Designing a small binder for a phasin

The target is a phasin protein from Hyphomicrobiales, possibly a single domain of it.

Target sequence: MASTPNFVEMQDFSKQQFEAITSASSTLTKGLQDLAVESTDYTKKAFAAGTETFEKLLGAKSLEAAIQIQSDYAKQSYEGFVAQSSKMSELLAKFASEAMKPVTAAYANFQPK

Starting binder sequence: MSRMRRRRRRMQAKIERAVERLQRLVDDADDDDDDDSDFSIAEAIFELLQLTFEFHRLIFFPA

Folding the sequences together gives this model.
């Protein structure tokens, strides 16, 4: 089933991103609040899409129709996962940039006028 | 069939509780700089995402 995503690998990738975010942060309350809003939105959209897919499967008249419905859901789920992973990656990059500010400031202060 | 509807409702309840927990943690995070609060928010986000992936599996492997 080439169109069906590997949800185990998706789950593992999300765990790695989560661990990187928690390891990189010392003062990221605002960033975590923004991520919480985005994660809630993603979850609500994913659940709505899954519920709609479940309703379509109940009405499927053949195995081939059911496979097509699941294939469409898999593509949609993969695209949603990629979008959410991109948002988490952007947050991680922002955290890395914020973490470097004290080092950059120290380096700038070392260079006399 | 009714078993599948029950599993979907159970997942919905878990997701709703996880969203409520995350919302409470975010609301409480307005206090002083508190590393325990940040860790709790991150943990709640992870739990919410894990529930979402479990729901995806339910759609593909309903048995």
């Amino acid at each position: 089933m080439a169109s069906t995503p590997n949800f185990v690998e998706m789950q593992d990738f999300s765990k790695q991103q989560f661990e990187a975010i928690t390891s990189a942060s010392s003062t990221l309350t605002k960033g975590l609040q923004d991520l919480a809003v985005e994660s809630t939105d993603y979850t609500k959209k994913a659940f709505a899409a899954g519920t709609e897919t479940f309703e379509k499967l109940l009405g499927a008249k053949s195995l081939e129709a059911a496979i097509q419905i699941q294939s469409d859901y898999a593509k949609q789920s993969y695209e949603g996962f990629v979008a959410q992973s991109s948002k988490m990656s952007e947050l991680l990059a922002k955290f890395a940039s914020e973490a470097m500010k004290p080092v950059t400031a120290a380096y700038a202060n070392f260079q006399p006028k | 069939m009714s078993r599948m509807r029950r599993r979907r409702r159970r997942m919905q309840a878990k997701i709703e509780r996880a969203v409520e927990r995350l919302q409470r943690l975010v609301d409480d995070a307005d206090d002083d700089d508190d590393d325990d609060s940040d860790f709790s928010i991150a943990e709640a986000i992870f739990e919410l995402l894990q529930l979402t992936f479990e729901f995806h599996r339910l759609i593909f492997f309903p048995a």

Every structure and binding outcome here is computed, and none has been measured in an experiment.

Should we expect mutating the binder's aspartate 38 to alanine to leave predicted binding intact, or change it?

Result: Leave it intact. Asp38, in the binder's second helix, hydrogen-bonds to the target's Thr29 and rests against Leu32. Alanine loses the bond and only grazes both residues, so these contacts seem to add little. The starting design remains the parent sequence, the best so far and the basis for the next mutant.

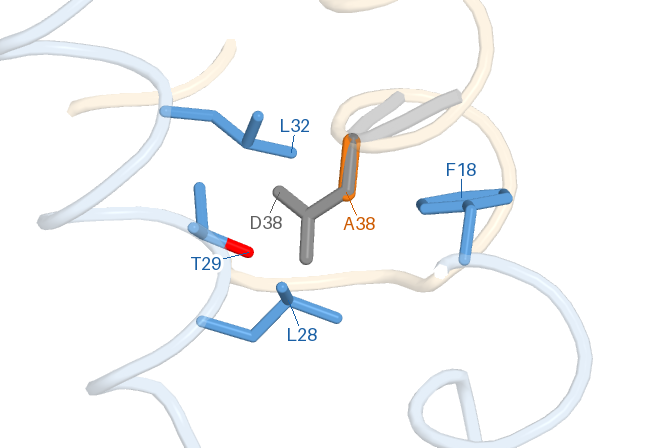
Aspartate 38 to alanine near the target's Thr29 and Leu32, with the old binder laid onto the new pose, the old side chain gray, the new one orange and target residues blue. Only one of the repeated predictions is pictured each time, with dashes for its possible hydrogen bonds; the text goes by what most predictions agree on, which may be fewer bonds.

Which better describes the phenylalanine 46 to leucine mutant: a stronger predicted binder than the parent sequence, or a weaker one?

Result: Neither; it is predicted to bind equivalently. In the second helix, Phe46 lies against the target's Lys15 and Phe18, and leucine reaches both. A smaller hydrophobic side chain apparently serves as well as the ring. Phe46 stays.

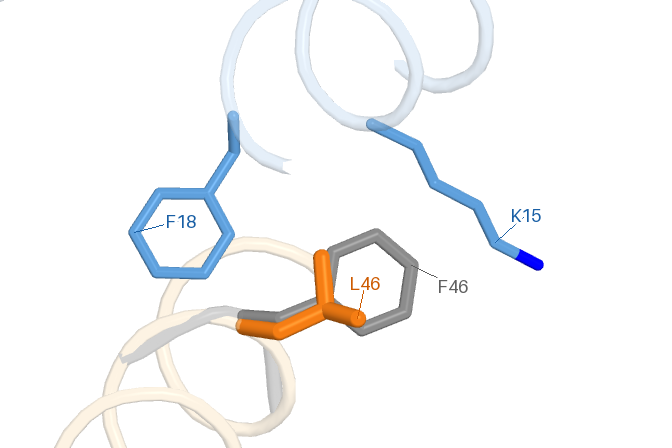
Phenylalanine 46 to leucine, with the target's Lys15 and Phe18.

Suppose the binder's isoleucine 15 were mutated to histidine. Would predicted binding be poorer?

Result: No, better. Ile15, in the first helix, touches only the target's Phe47. Histidine keeps that contact, reaches Thr43 and Lys44, and hydrogen-bonds to Thr43. Its flat ring carries polar nitrogens, which plausibly suits a spot where an aromatic residue sits beside a hydroxyl group. A few contacts elsewhere are lost, but His15 joins the parent sequence.

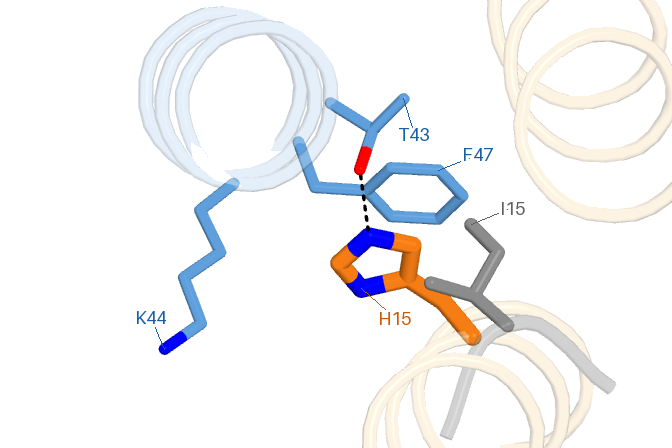
Isoleucine 15 to histidine, with the target's Thr43, Lys44 and Phe47.

Should we expect mutating the binder's threonine 52 to valine to change predicted binding?

Result: Yes, for the better. In the current parent sequence, Thr52 of the second helix only brushes the target's Tyr42, Thr43, Ala46 and Phe47. Valine has nearly the same shape, with a methyl group in place of the hydroxyl, and settles against Thr43, Ala46 and Phe47. This largely nonpolar patch probably prefers carbon to a hydroxyl without a steady partner. The binder's Leu48 also gains contact with the target's Thr40 and Thr43. Val52 is carried forward.

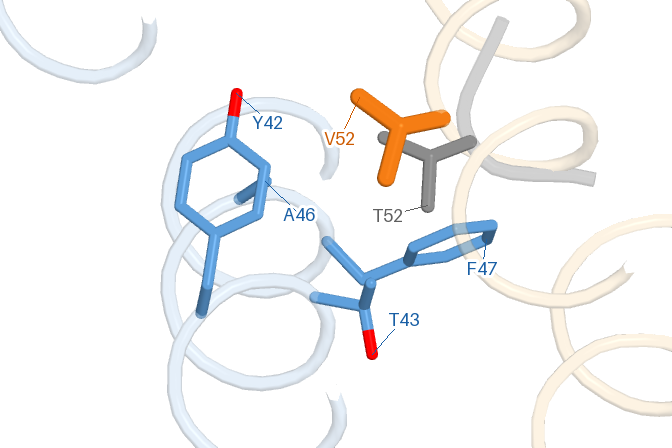
Threonine 52 to valine, with the target's Tyr42, Thr43, Ala46 and Phe47.

Is the arginine 5 to tyrosine mutant predicted to be a stronger binder than the parent sequence, or a weaker one?

Result: A weaker one. Arg5, early in the first helix, lies against the target's Phe54, whereas tyrosine finds no lasting contact. Arginine's long, flexible side chain can drape over an aromatic ring, and the stiffer tyrosine may be unable to follow that path. The parent sequence keeps Arg5.

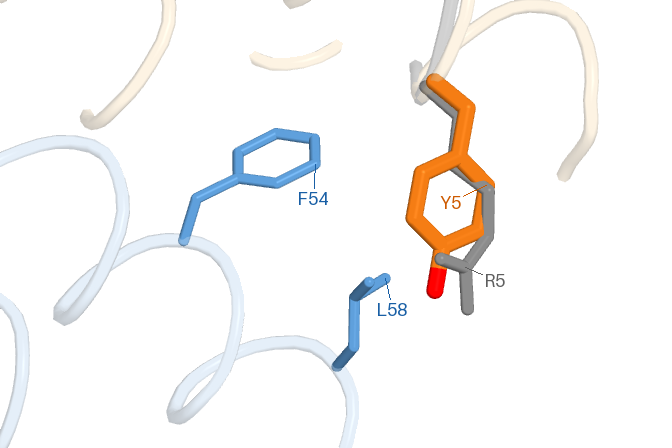
Arginine 5 to tyrosine, with the target's Phe54 and Leu58.

Suppose the binder's phenylalanine 60 became histidine. Would the model make this a poorer binder?

Result: Yes, a poorer one. Phe60, near the end of the second helix, nestles against the target's Gln70, Tyr73 and Ala74. Histidine gives up that packing, instead touching the target's Phe7 and making a backbone hydrogen bond to Gln70. The site seems to favor the larger, nonpolar ring, so Phe60 stays.

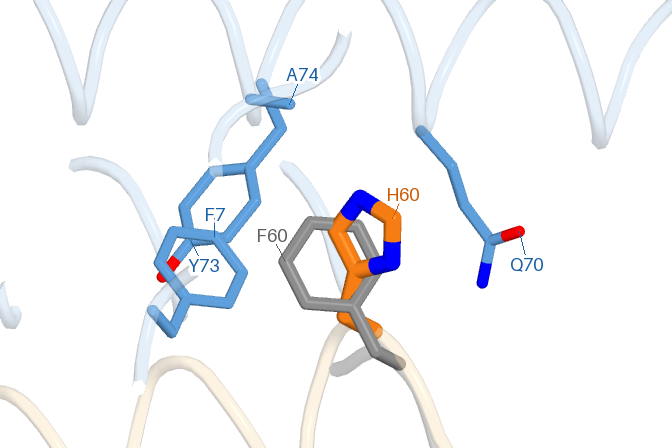
Phenylalanine 60 to histidine, with the old binder laid onto the new pose and the target's Phe7, Gln70, Tyr73 and Ala74 drawn.

Should we expect mutating the binder's leucine 49 to alanine to leave modelled binding intact, or change it?

Result: Leave it intact. Leu49, in the second helix, touches the target's Tyr42, and alanine is too short to hold that contact, which appears dispensable. The binder's Leu48 also loses contact with the target's Thr40 and Thr43. It does so in the two preceding, weaker mutants too, so that shift alone is a poor guide to the outcome. The parent sequence is unchanged.

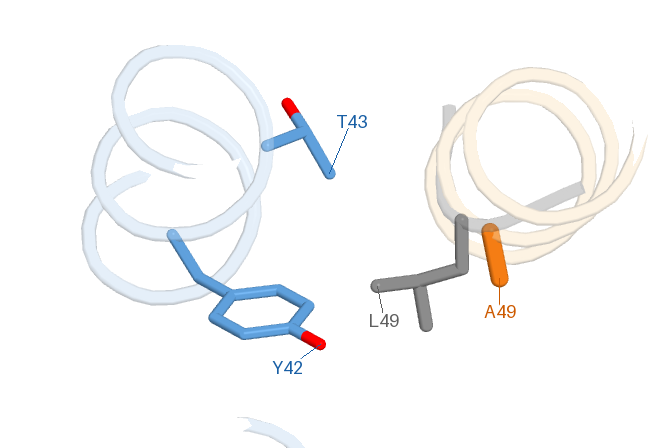
Leucine 49 to alanine, with the target's Tyr42 and Thr43.

Which better describes the valine 52 to glutamine mutant: stronger in predicted binding than the parent sequence, or weaker?

Result: Weaker. Glutamine still meets the target's Ala46 and Phe47 but loses valine's contact with Thr43, and it brings a polar amide to the patch. Valine now outperforms both a polar residue of its own size and a longer one, which suggests that a compact, nonpolar side chain fits here. Val52 stays.

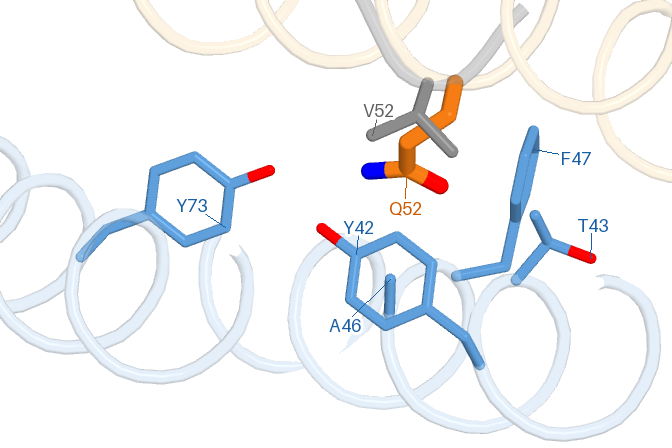
Valine 52 to glutamine, with the target's Thr43, Ala46 and Phe47 among the residues drawn.

Suppose the binder's leucine 48 were replaced by serine. Would predicted binding suffer?

Result: Yes, greatly. Leu48, in the second helix, sits against the target's Thr40 and Thr43, while the small, polar serine hardly reaches Thr43. The binder's His15 also loses its hydrogen bond to Thr43, and its Leu22 loses contact with the target's Ala36. Since these effects reach the first helix, leucine's bulk may help seat both helices on the target. Leu48 is retained.

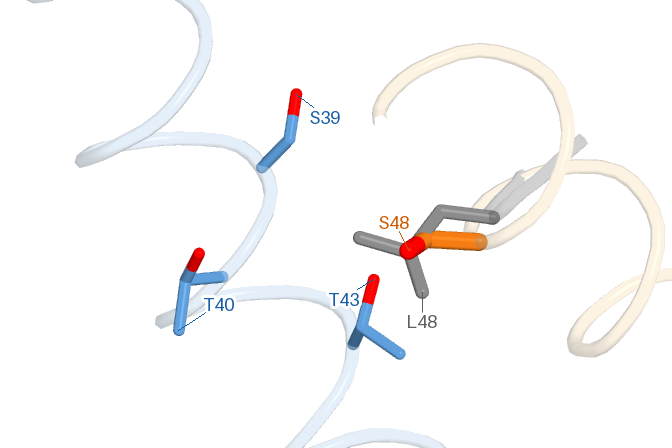
Leucine 48 to serine, with the target's Ser39, Thr40 and Thr43.

Should we expect mutating the binder's methionine 1 to valine to affect predicted binding?

Result: Yes, for the worse. Met1, in the loop that begins the chain, reaches the target's Leu58, which valine only skims. Both side chains are hydrophobic, so methionine's extra length and flexibility are the likely difference. The parent sequence keeps Met1.

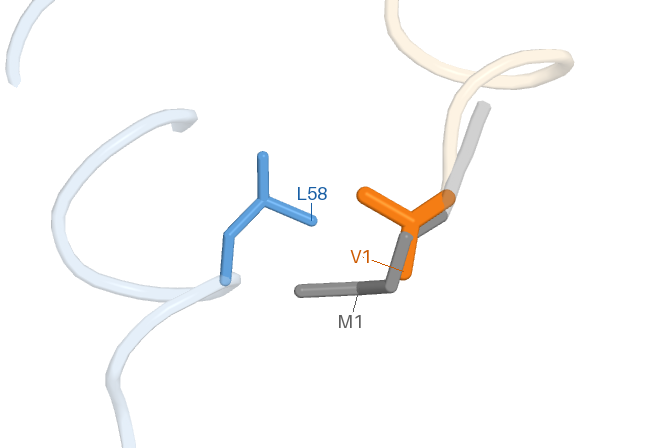
Methionine 1 to valine, with the target's Leu58.

With the binder's leucine 58 changed to phenylalanine, is the mutant predicted to bind more strongly than the parent sequence, or more weakly?

Result: More strongly. This leucine in the second helix makes no consistent contact with the target, but phenylalanine reaches the target's Phe54. The larger side chain probably closes a gap and lets two aromatic rings meet. The binder's Arg8 and Ile59 also gain contact with the target's Thr51 and Gly50, respectively, while a few other contacts lapse. Phe58 enters the parent sequence.

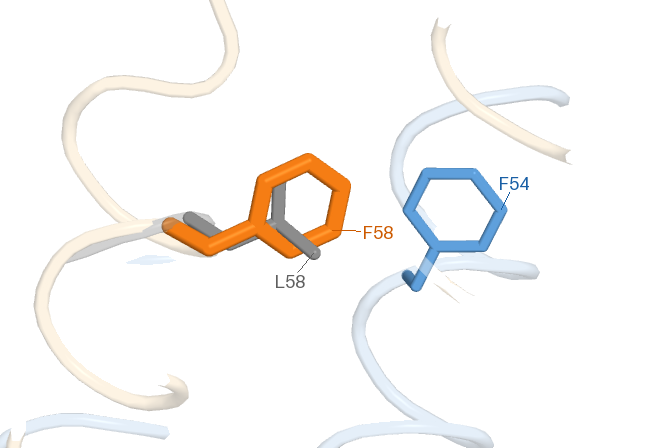
Leucine 58 to phenylalanine, with the target's Phe54.

Suppose the binder's phenylalanine 55 were leucine. Would this be a poorer binder in the model?

Result: No, about as good as before. Phe55, in the second helix, covers the target's Phe47 and Gly50, and leucine touches the same pair. Glycine has no side chain and leaves a shallow hollow that either hydrophobic residue seems able to cover. With no clear gain, Phe55 stays.

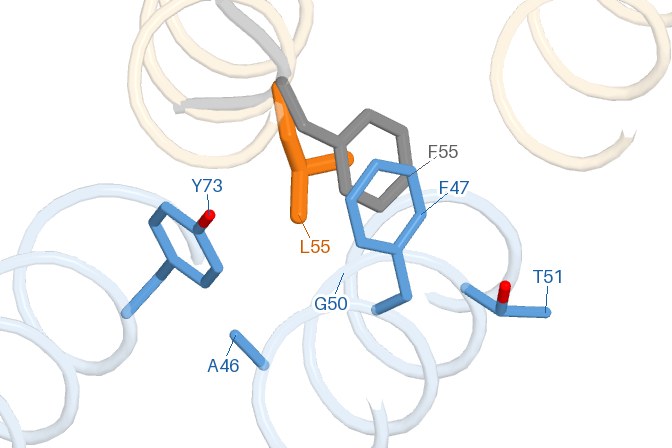
Phenylalanine 55 to leucine, with the target's Phe47 and Gly50 among the residues drawn.

Should we expect mutating the binder's proline 62 to leucine to leave predicted binding intact, or change it?

Result: Change it, for the worse. Pro62, in the closing loop, has no lasting target contact, whereas leucine touches the target's Phe54 and Leu57. Nearby, the binder's Phe60 trades its packing against the target's Gln70 for a backbone hydrogen bond. The contacts do not clearly explain the decline, though proline's rigidity may help shape this end of the chain. Pro62 is kept.

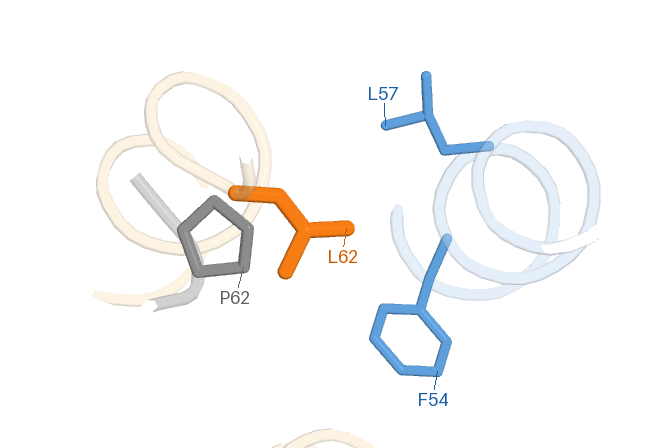
Proline 62 to leucine, with the target's Phe54 and Leu57.

If aspartate 38 to alanine is made in the current parent sequence, is the mutant a stronger predicted binder or a weaker one?

Result: Neither; predicted binding is equivalent. As before, alanine loses the hydrogen bond to the target's Thr29 and most of the contact with Thr29 and Leu32. The same answer in two backgrounds supports the view that this bond contributes little, perhaps because water can replace it. Asp38 remains.

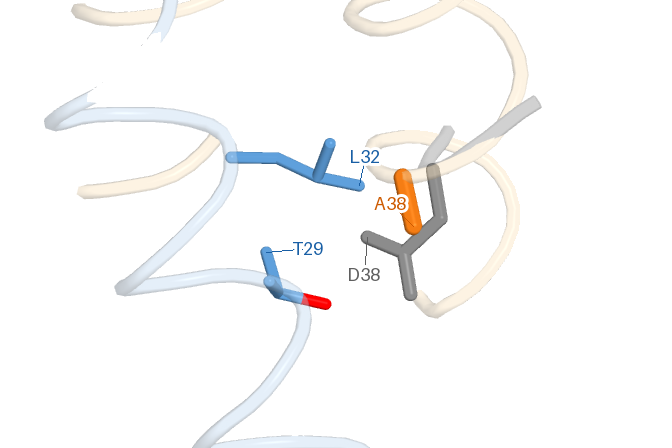
Aspartate 38 to alanine, with the target's Thr29 and Leu32.

Suppose the binder's leucine 22 were mutated to tryptophan. Would predicted binding be poorer?

Result: Yes, much poorer. Leu22, in the first helix, fits against the target's Ala36. Tryptophan, despite its size, holds no stable contact with the target, and the binder's Val26 loses its contact with the target's Gln33. The double ring is probably too bulky for the space and disturbs how this stretch of helix lies. Leu22 stays.

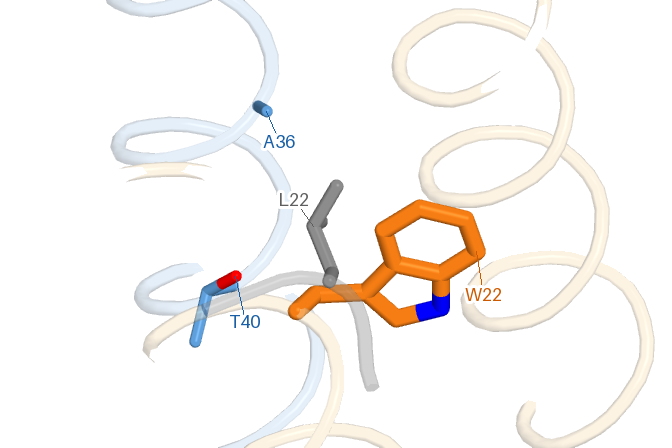
Leucine 22 to tryptophan, with the target's Ala36 and Thr40.

Should we expect mutating the binder's alanine 63 to valine to alter predicted binding?

Result: No, it leaves it intact. Neither side chain makes steady contact with the target from this last position in the chain, so the added hydrophobic surface presumably has nothing to meet. The parent sequence keeps Ala63.

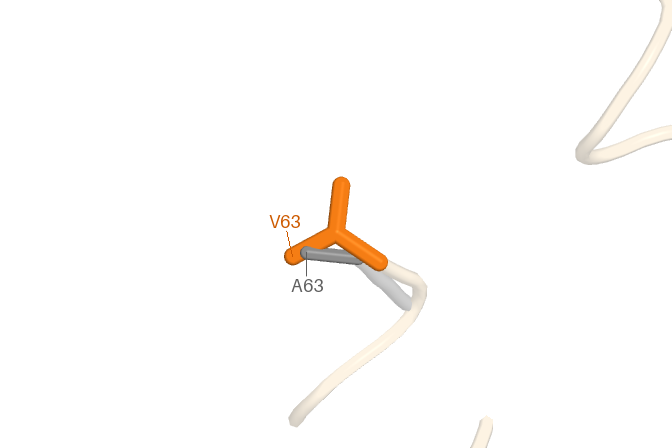
Alanine 63 to valine, with no target residue close enough to be drawn.

Which better describes the mutant with the binder's alanine 29 changed to valine: a stronger predicted binder than the parent sequence, or a weaker one?

Result: Neither; it is modelled as equivalent. Ala29, in the first helix, just grazes the target's Gln33, and valine touches the target's Thr29 and Gln33 only lightly. The binder's Asp30 loses its hydrogen bond to Gln33 with no evident penalty. Ala29 is retained.

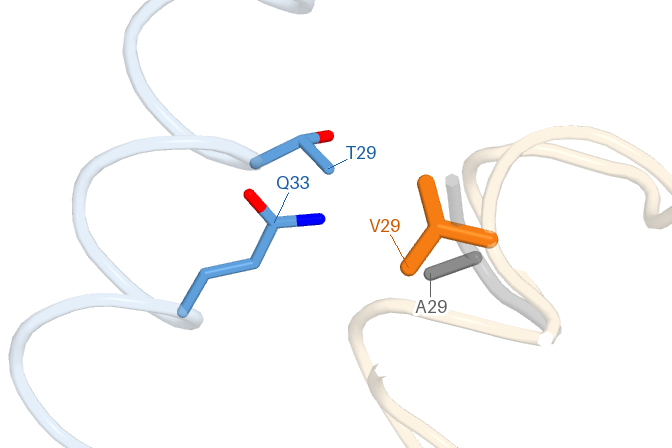
Alanine 29 to valine, with the target's Thr29 and Gln33.

The best design overall carries three mutations: isoleucine 15 to histidine, threonine 52 to valine and leucine 58 to phenylalanine. It is predicted to bind far better than the starting design, and its interface is modelled with confidence.

Final binder sequence: MSRMRRRRRRMQAKHERAVERLQRLVDDADDDDDDDSDFSIAEAIFELLQLVFEFHRFIFFPA

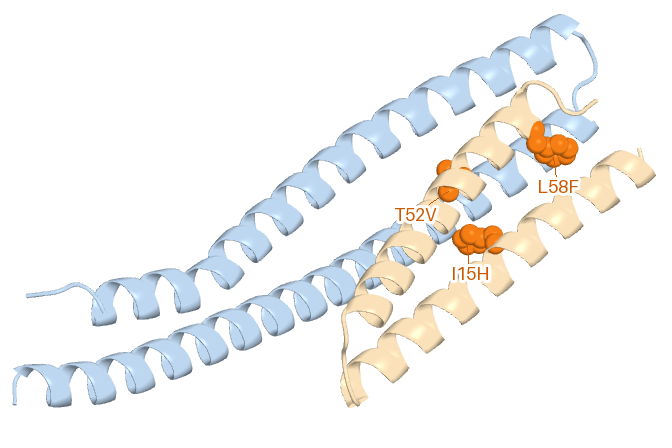
The whole final complex, with the target pale blue, the binder pale orange and the side chains that differ from the start shown as orange spheres.

For this target, the predictions favor a binder whose two helices cover the helical surface from the target's Ala36 through Thr43 and Phe47 to Phe54. On the binder, they favor histidine at 15 to touch the target's Phe47 and hydrogen-bond to Thr43, a compact nonpolar valine at 52, and leucines at 22 and 48. Around the target's Phe54 and Leu58, they favor the binder's aromatic Phe58 and its long, flexible Arg5 and Met1. They also favor the binder's Phe60 against the target's Tyr73 and Ala74.

Binder positions 46 and 55 accept either leucine or phenylalanine, and the substitutions tried at 29, 38, 49 and 63 make little predicted difference. The changes most to avoid are shrinking Leu48 to a polar residue and enlarging Leu22 to tryptophan. The predictions also disfavor polar side chains at 52 and 60, tyrosine at 5, valine at 1, and leucine in place of Pro62, even though that leucine adds contacts.